Client: The target is a nuclear transport factor 2 family protein. Its site is a helical face near the N terminus, plus neighbouring strands and loops.

Target sequence: MLKQEVLDAALARADALRRRDGEQLRRLLHPQFRWVSHKGDHFDRDSYLKSNTEGQNTWHAQILEEPEITILGTAAVLTCTVKDDVSNSAGRRHYRMPMTQVWVHEGTWKLVAGHAGPLIESP

Starting nanobody: QLQLVESGGGLVQAGGSLRLSCTASGSDRTMGWFRQGPGKEREFVAYILWSDGKTYYADSVKGRFTISRDNAKNTLYLQMNSLKSEDTAVYYCAAFSSGPPPRWVWGKGTRVTVSS

Co-folded model of the target and the binder:
């Protein structure tokens, strides 16, 4: 039950990136949200929202492979490998990387922290 | 424990329709459809979420495919309309199992071939 709720929130986030749905992203992100990208860039809630609604990246898909979820009271840690299909001015790229997400339940599940990377090279 | 059995695949003409079914043992799971075309990686097609029943679709199928479920029959459906040759793939039903261990569980797949 709780693990299904966390998974559903994580899937909703991936879809919101694809649709550039800033309203849905804002609902899913904790006010104290922090993100670290595979390049080591740091984001808070506002800069993350701006980057993923007004930035150059077009998310065609983010697939969560082998999600694993640990529930610790009102917090949850999700680990997975993500497969990203993303375009920018330099072209369309496919990335695979580990990802860790920390969710907290405050009425709904809200993403409070995440870290992506490093990239996993194909052969 | 959790078993997924797909059916409904087959050969269909471009522009036609096909309905896939997936019978799952048990309920209360987020479920979806993925597909793998010849020489391609498995790709996302659609989800239906456990928590609120919302549906999400890959851009390539939005407007043409509809995911739904019948909780009384523990059956997930994929209605595929306006089929194109690029929809040719093995279609996999997937369900998230809460454990142990928590993971996606996949069916064996059902083949859909769209001919011109």
């Amino acid at each position: 039950m709780l693990k299904q709720e966390v998974l559903d929130a994580a899937l909703a986030r991936a879809d919101a990136l694809r649709r550039r749905d800033g309203e849905q992203l804002r609902r899913l992100l904790h006010p104290q949200f922090r993100w670290v990208s595979h390049k080591g860039d740091h984001f808070d809630r506002d800069s993350y929202l701006k980057s993923n609604t007004e930035g150059q990246n077009t998310w065609h898909a983010q697939i969560l492979e082998e999600p694993e979820i640990t529930i610790l009271g009102t917090a949850a840690v999700l680990t997975c490998t993500v497969k990203d299909d993303v375009s920018n001015s330099a072209g369309r790229r496919h990335y695979r990387m580990p990802m860790t997400q920390v969710w907290v339940h405050e009425g709904t599940w809200k993403l409070v922290a995440g870290h992506a990377g490093p990239l996993i090279e194909s052969p | 424990q959790l078993q997924l059995v797909e059916s409904g695949g087959g050969l269909v003409q471009a522009g036609g329709s096909l309905r896939l079914s997936c019978t799952a043992s048990g309920s209360d799971r987020t479920m979806g459809w993925f597909r793998q075309g010849p020489g391609k990686e498995r790709e996302f097609v659609a989800y239906i979420l456990w928590s609120d029943g919302k549906t999400y679709y890959a851009d390539s199928v939005k407007g043409r495919f509809t995911i739904s479920r019948d909780n009384a029959k523990n059956t997930l459906y994929l209605q595929m309309n306006s089929l194109k040759s690029e929809d040719t793939a093995v279609y996999y039903c997937a369900a998230f199992s809460s454990g142990p261990p928590p993971r996606w569980v996949w069916g064996k797949g059902t083949r859909v071939t769209v001919s011109s």

Consultant: All structures and outcomes here are computed, not measured. Numbering runs sequentially along each chain, without an antibody scheme. Initially, binder T30, Y47, L49, W50, S51 and Y56 line the target helix around D8 and L11, while binder F96 and W104 both contact target L7 and P67. Each round edits the best design so far, the template.

Client: Does the variant with L to I at position 49 bind more tightly than the start?

Consultant: No, it is predicted to bind far less tightly, so L49 stays. That leucine rests against target D8 and L11. The isoleucine variant has no reliable pose, so a poor fit from branching nearer the backbone is only a guess.

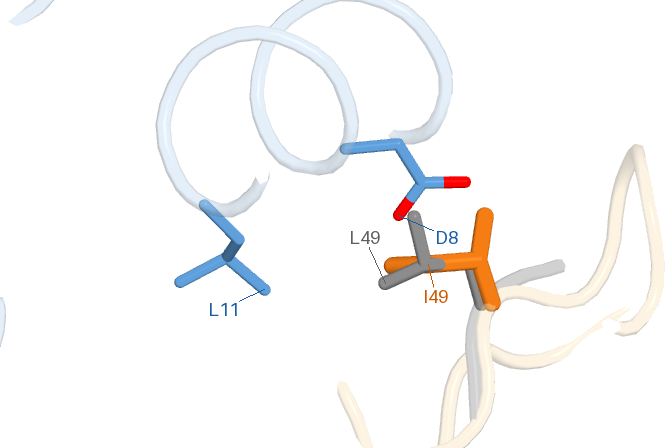
L to I at position 49, overlaid on the earlier pose, with the old side chain gray, the new orange, and target D8 and L11 blue. The close-ups each come from a single predicted structure, whose polar contacts are dashed; the discussion ignores those that don't recur across predictions.

Client: Do Y to F at position 56 and F to Y at position 96 strengthen binding?

Consultant: Yes, predicted binding strengthens, and both enter the template. Binder F56 keeps target A12 and D15 and adds L11. Binder Y96 stops packing against target K3 and Q4, retains L7, P67 and I69, and gains a hydrogen bond to the P67 backbone, presumably through its hydroxyl. Either edit could be responsible.

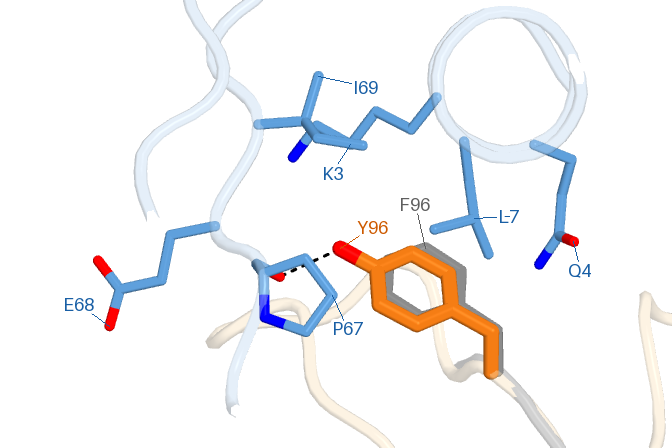
F to Y at position 96, with target K3, Q4, L7, P67, E68 and I69.

Client: How does affinity change with R to H at position 103?

Consultant: Predicted affinity falls, so R103 remains. Arginine grazes target E66 and P67, histidine only P67. Losing positive charge near E66 may matter, though such faint contacts explain little.

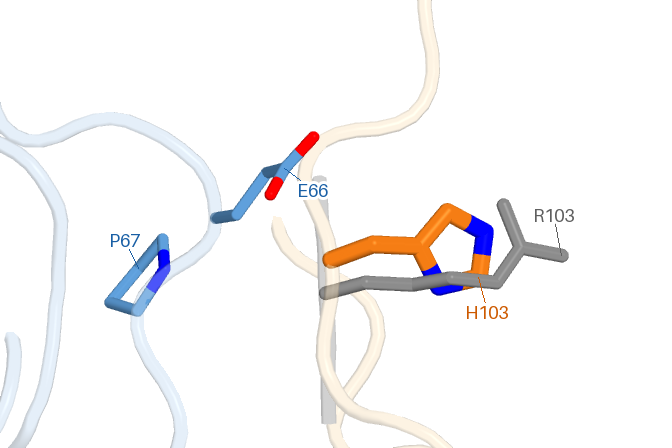
R to H at position 103, with target E66 and P67.

Client: With R to F at position 29, does the nanobody bind more tightly than the template?

Consultant: Yes, more tightly in the prediction, and F29 carries forward. Both side chains only brush target Q4, so the contacts leave the gain unexplained.

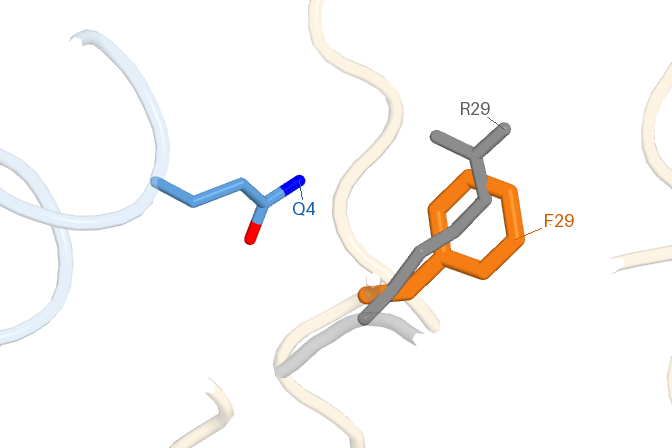
R to F at position 29, with target Q4.

Client: Does Y to M at position 47 strengthen binding?

Consultant: No, modelled binding gets weaker, and Y47 stays. Both residues touch target L11, but hydrogen bonds disappear elsewhere, from binder R42 to target K83 and binder S98 to target Q4. The rigid ring may seat the nanobody better than flexible methionine.

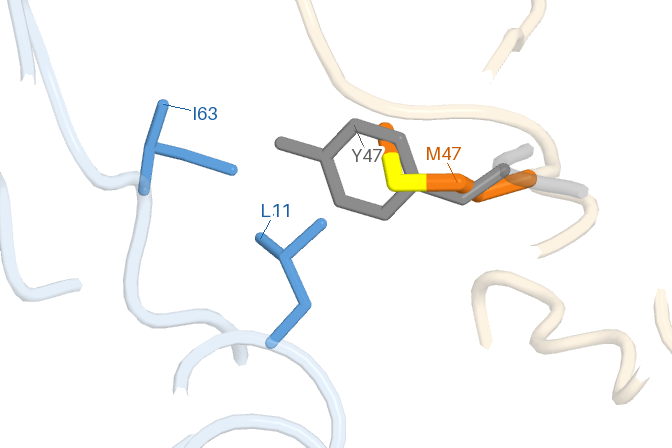
Y to M at position 47, with target L11 and I63.

Client: Describe the affinity change from S to R at position 51.

Consultant: Predicted affinity falls sharply, so S51 is kept. Serine nestles against target D8, hydrogen bonding through both backbone and side chain. Arginine retains the backbone bond but otherwise turns to target E5, forming a salt bridge. That apparently cannot replace the small hydroxyl's fit at D8.

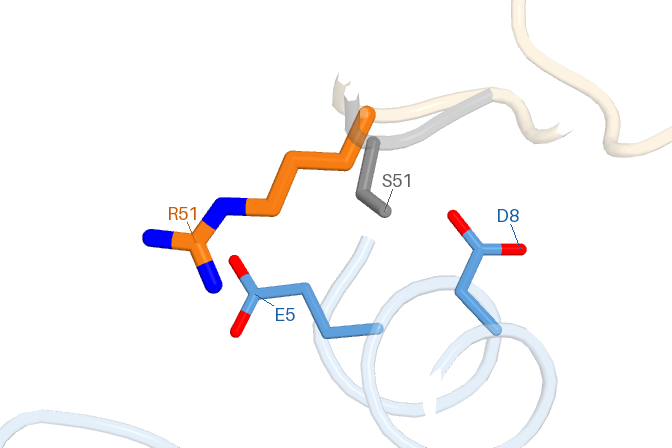
S to R at position 51, with target E5 and D8.

Client: Does the variant with F to Y at position 29 and F to Y at position 56 bind more tightly?

Consultant: No, it is expected to bind less tightly, so both phenylalanines stay. Binder Y29 still just skims target Q4, while binder Y56 loses target L11. This suggests phenylalanine suits that hydrophobic spot, but the round does not separate the edits.

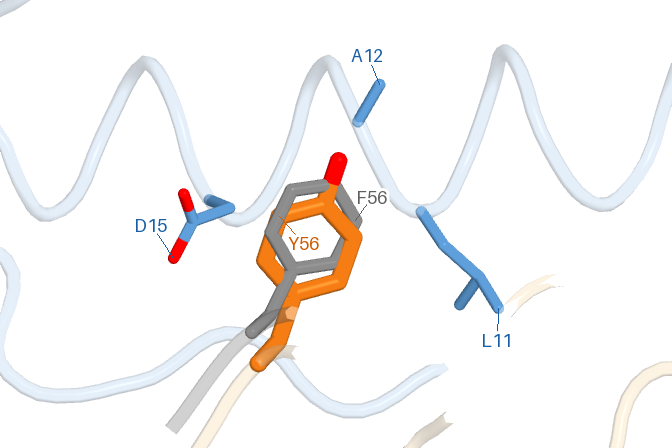
F to Y at position 56, with target L11, A12 and D15.

Client: Do L to F at position 49 and W to L at position 104 strengthen binding?

Consultant: No, computed binding gets much weaker, and neither is adopted. Binder F49 adds target A12, but binder L104 gives up tryptophan's packing against target L7, L11 and P67 and its hydrogen bond to the L64 backbone. Despite new contacts elsewhere, binder T30 and W50 lose backbone bonds to the helix. Either edit might shift the interface.

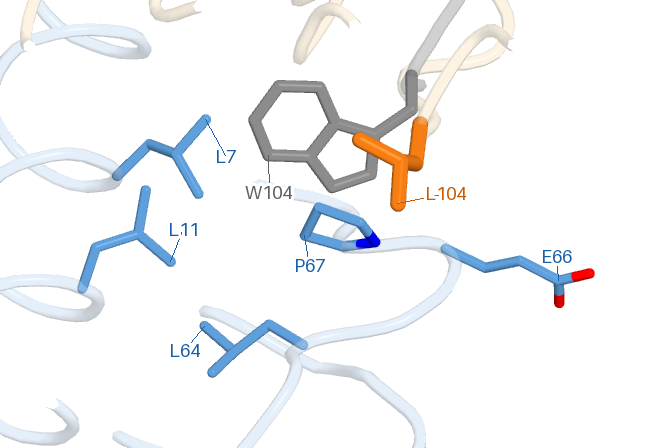
W to L at position 104, with target L7, L11, L64, E66 and P67.

Client: What happens to affinity with F to W at position 56?

Consultant: Predicted affinity falls, leaving F56 in place. Both rings cover target L11, A12 and D15, and binder W50 even gains contact with target E5. The contacts do not show why the larger ring fares worse.

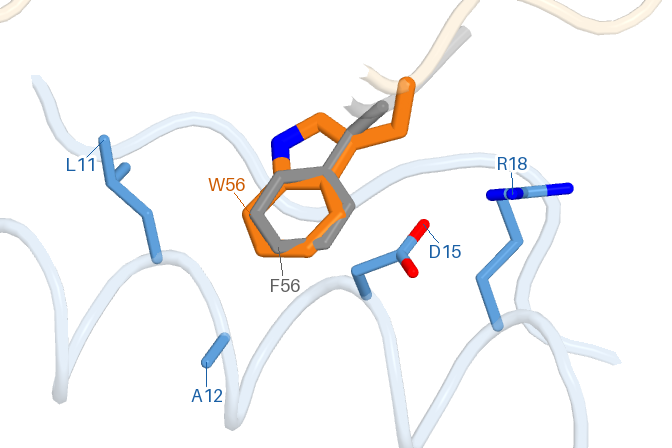
F to W at position 56, with target L11, A12, D15 and R18.

Client: Does P to S at position 102 give tighter binding than the template?

Consultant: Yes, predicted binding is tighter, and S102 joins the template. Proline leans on target E68, whereas serine hydrogen bonds to the backbone of target I69. Engaging that strand may outweigh the lost bond between binder R42 and target K83.

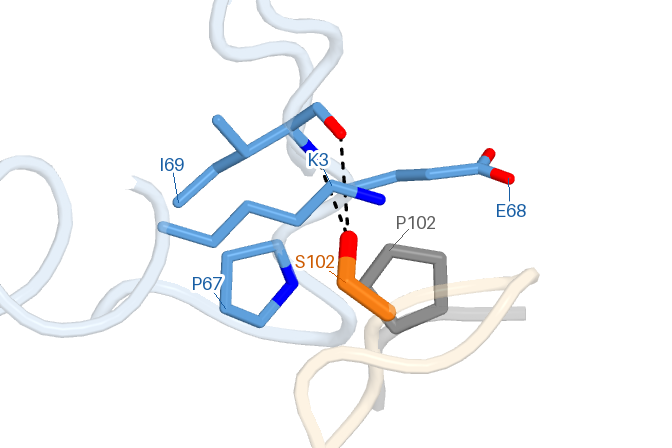
P to S at position 102, with target K3, P67, E68 and I69.

Client: Does L to K at position 49 strengthen binding?

Consultant: No, modelled binding gets far weaker, so L49 remains. Lysine still touches target D8, without a salt bridge, and loses target L11. A charged side chain probably suits this spot poorly compared with leucine's hydrophobic contact.

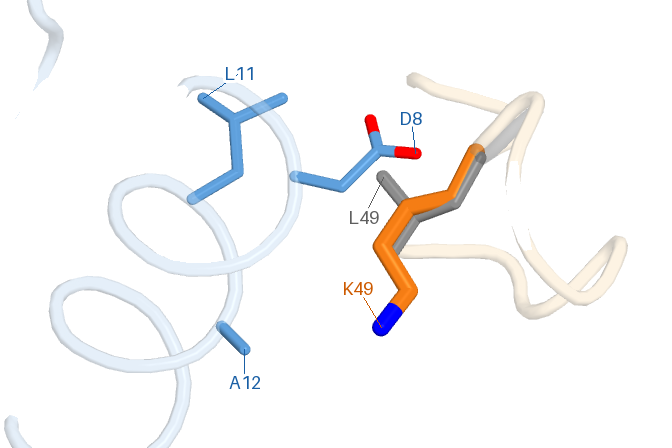
L to K at position 49, with target D8, L11 and A12.

Client: How does affinity respond to D to I at position 28?

Consultant: Predicted affinity drops steeply, and D28 stays. Aspartate lightly touches target M1 and Q4, while isoleucine makes no consistent contact. Binder F29 now settles against those two residues, and binder S102 loses its bond to target I69. The aspartate may act indirectly, by shaping its loop.

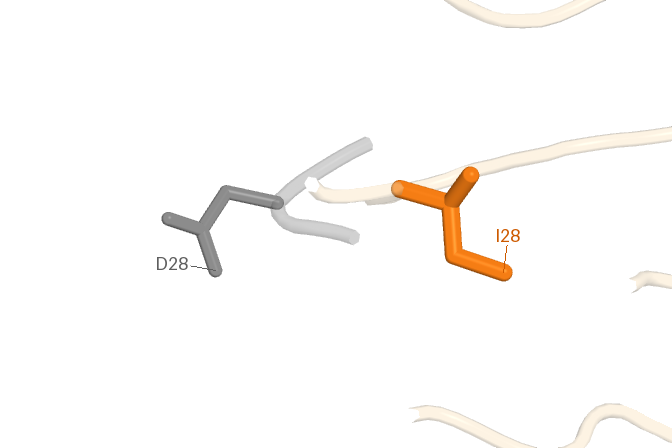
D to I at position 28, with the old binder overlaid on the new pose and no target residue near enough to draw.

Client: Does the variant with Y to M at position 96 bind more tightly?

Consultant: No, far less tightly by prediction, so Y96 is retained. Methionine reaches target Q4, L7 and P67 but loses I69 and the hydrogen bond to the P67 backbone. Nearby, binder S98 loses contacts while S102 gains some. Tyrosine's ring and hydroxyl seem hard to replace.

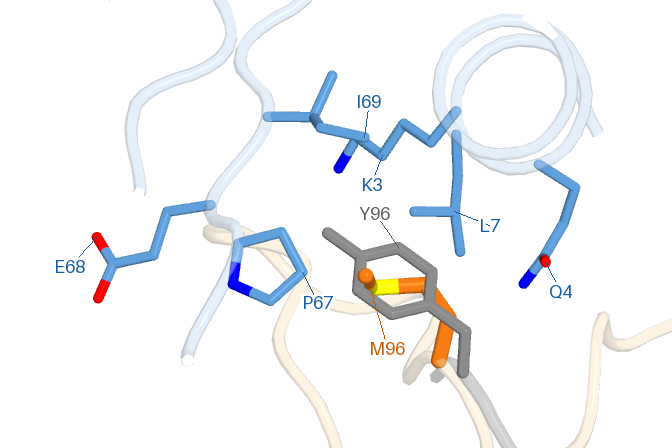
Y to M at position 96, with target Q4, L7, P67 and I69 among those drawn.

Client: Does W to N at position 50 strengthen binding?

Consultant: No, computed binding stays about the same, and the template keeps W50. Asparagine sheds the packing against target M1 and Q4 but preserves the backbone hydrogen bond to target D8. The backbone may matter more than the ring here.

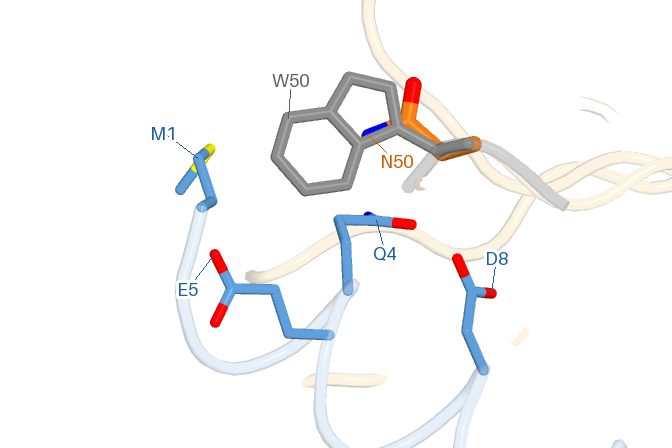
W to N at position 50, with target M1, Q4, E5 and D8.

Client: Describe the affinity change from Y to L at position 96 with S to I at position 102.

Consultant: Predicted affinity falls a long way, and neither is kept. Binder L96 loses target P67 and I69. Binder I102 packs against both, plus target K3, L7 and E68, but the hydrogen bonds to the P67 and I69 backbones vanish. Added packing seemingly fails to compensate, though the edits' separate effects are unknown.

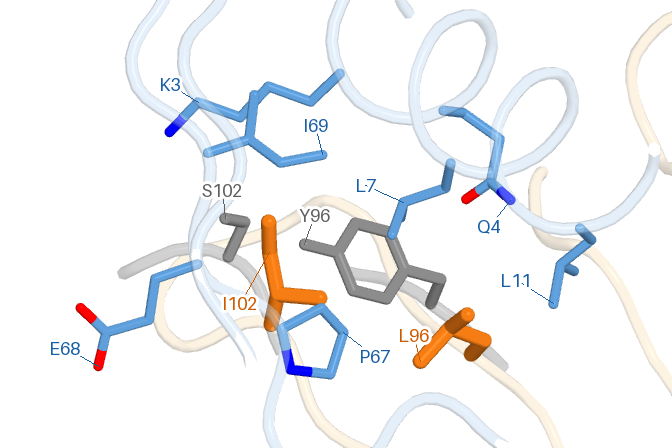
Y to L at position 96 and S to I at position 102, with target K3, Q4, L7, L11, P67, E68 and I69.

Client: With L to N at position 49, is binding tighter than the template's?

Consultant: No, it is expected to be much looser, so L49 stays. Asparagine hydrogen bonds to the backbone of target D8, but both it and binder F56 lose target L11. As with lysine, a polar group appears to cost hydrophobic packing.

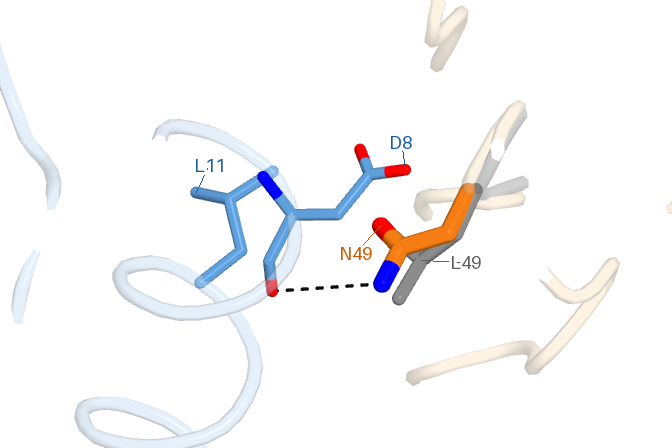
L to N at position 49, with target D8 and L11.

Client: Do Y to V at position 96 and S to Q at position 97 strengthen binding?

Consultant: No, predicted binding weakens greatly, and neither carries forward. Binder V96 keeps only target L7, losing I69 and the bonds to Q4 and P67. Binder Q97 loses serine's faint touch on target Q4, and contacts shift elsewhere. Valine is plausibly too short, but its effect is not isolated.

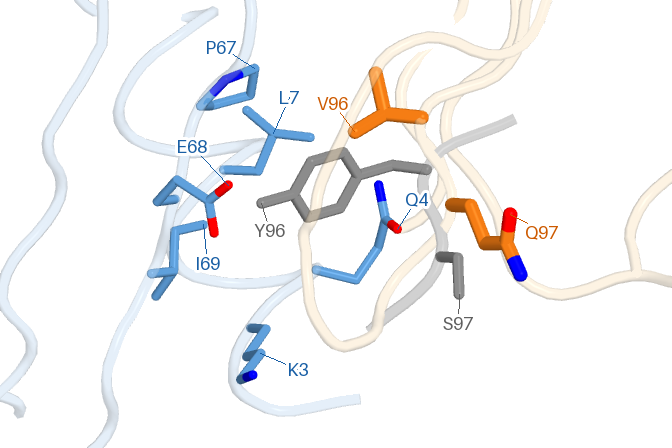
Y to V at position 96 and S to Q at position 97, with target K3, Q4, L7, P67, E68 and I69.

Client: Which design is best overall?

Consultant: The one combining R to F at position 29, Y to F at position 56, F to Y at position 96 and P to S at position 102. It is predicted to bind far better than the start, with a confidently modelled interface.

Final sequence: QLQLVESGGGLVQAGGSLRLSCTASGSDFTMGWFRQGPGKEREFVAYILWSDGKTFYADSVKGRFTISRDNAKNTLYLQMNSLKSEDTAVYYCAAYSSGPPSRWVWGKGTRVTVSS

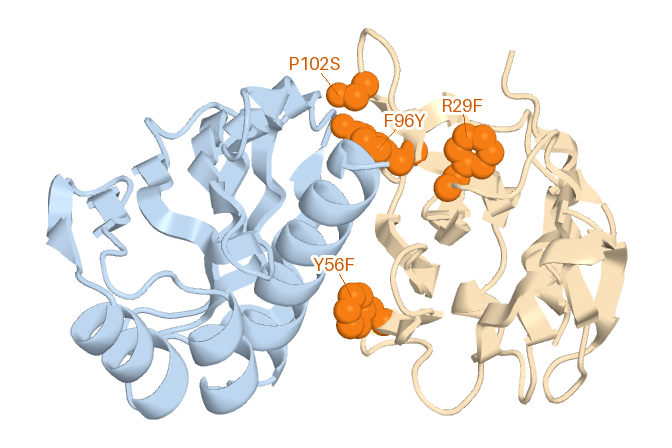
The whole final complex, with the target pale blue, the binder pale orange and side chains differing from the start as orange spheres.

Client: What does this target want from a binder?

Consultant: Along the helix, the predictions favor hydrophobic cover for target L11 from binder Y47, L49 and F56, and hydrogen bonds to target D8 from small binder residues T30 and S51. Shape counts too, since even isoleucine at 49 or tryptophan at 56 fares worse. Binder position 50 tolerates asparagine, with its backbone bond intact.

Beside the helix, they favor aromatic binder residues Y96 and W104 against target L7 and P67, with binder Y96 and S102 bonding to the target backbone at P67 and I69. Binder E41 and D59 form salt bridges with target K83 and R18, though no round tests them. Binder D28, F29 and R103 are preferred despite little contact.

The predictions argue against polar residues at binder position 49, a long charged side chain at 51, and nonaromatic replacements at 96. An added contact is not enough to expect a gain if it costs the hold on target D8, L11 or the backbone around P67.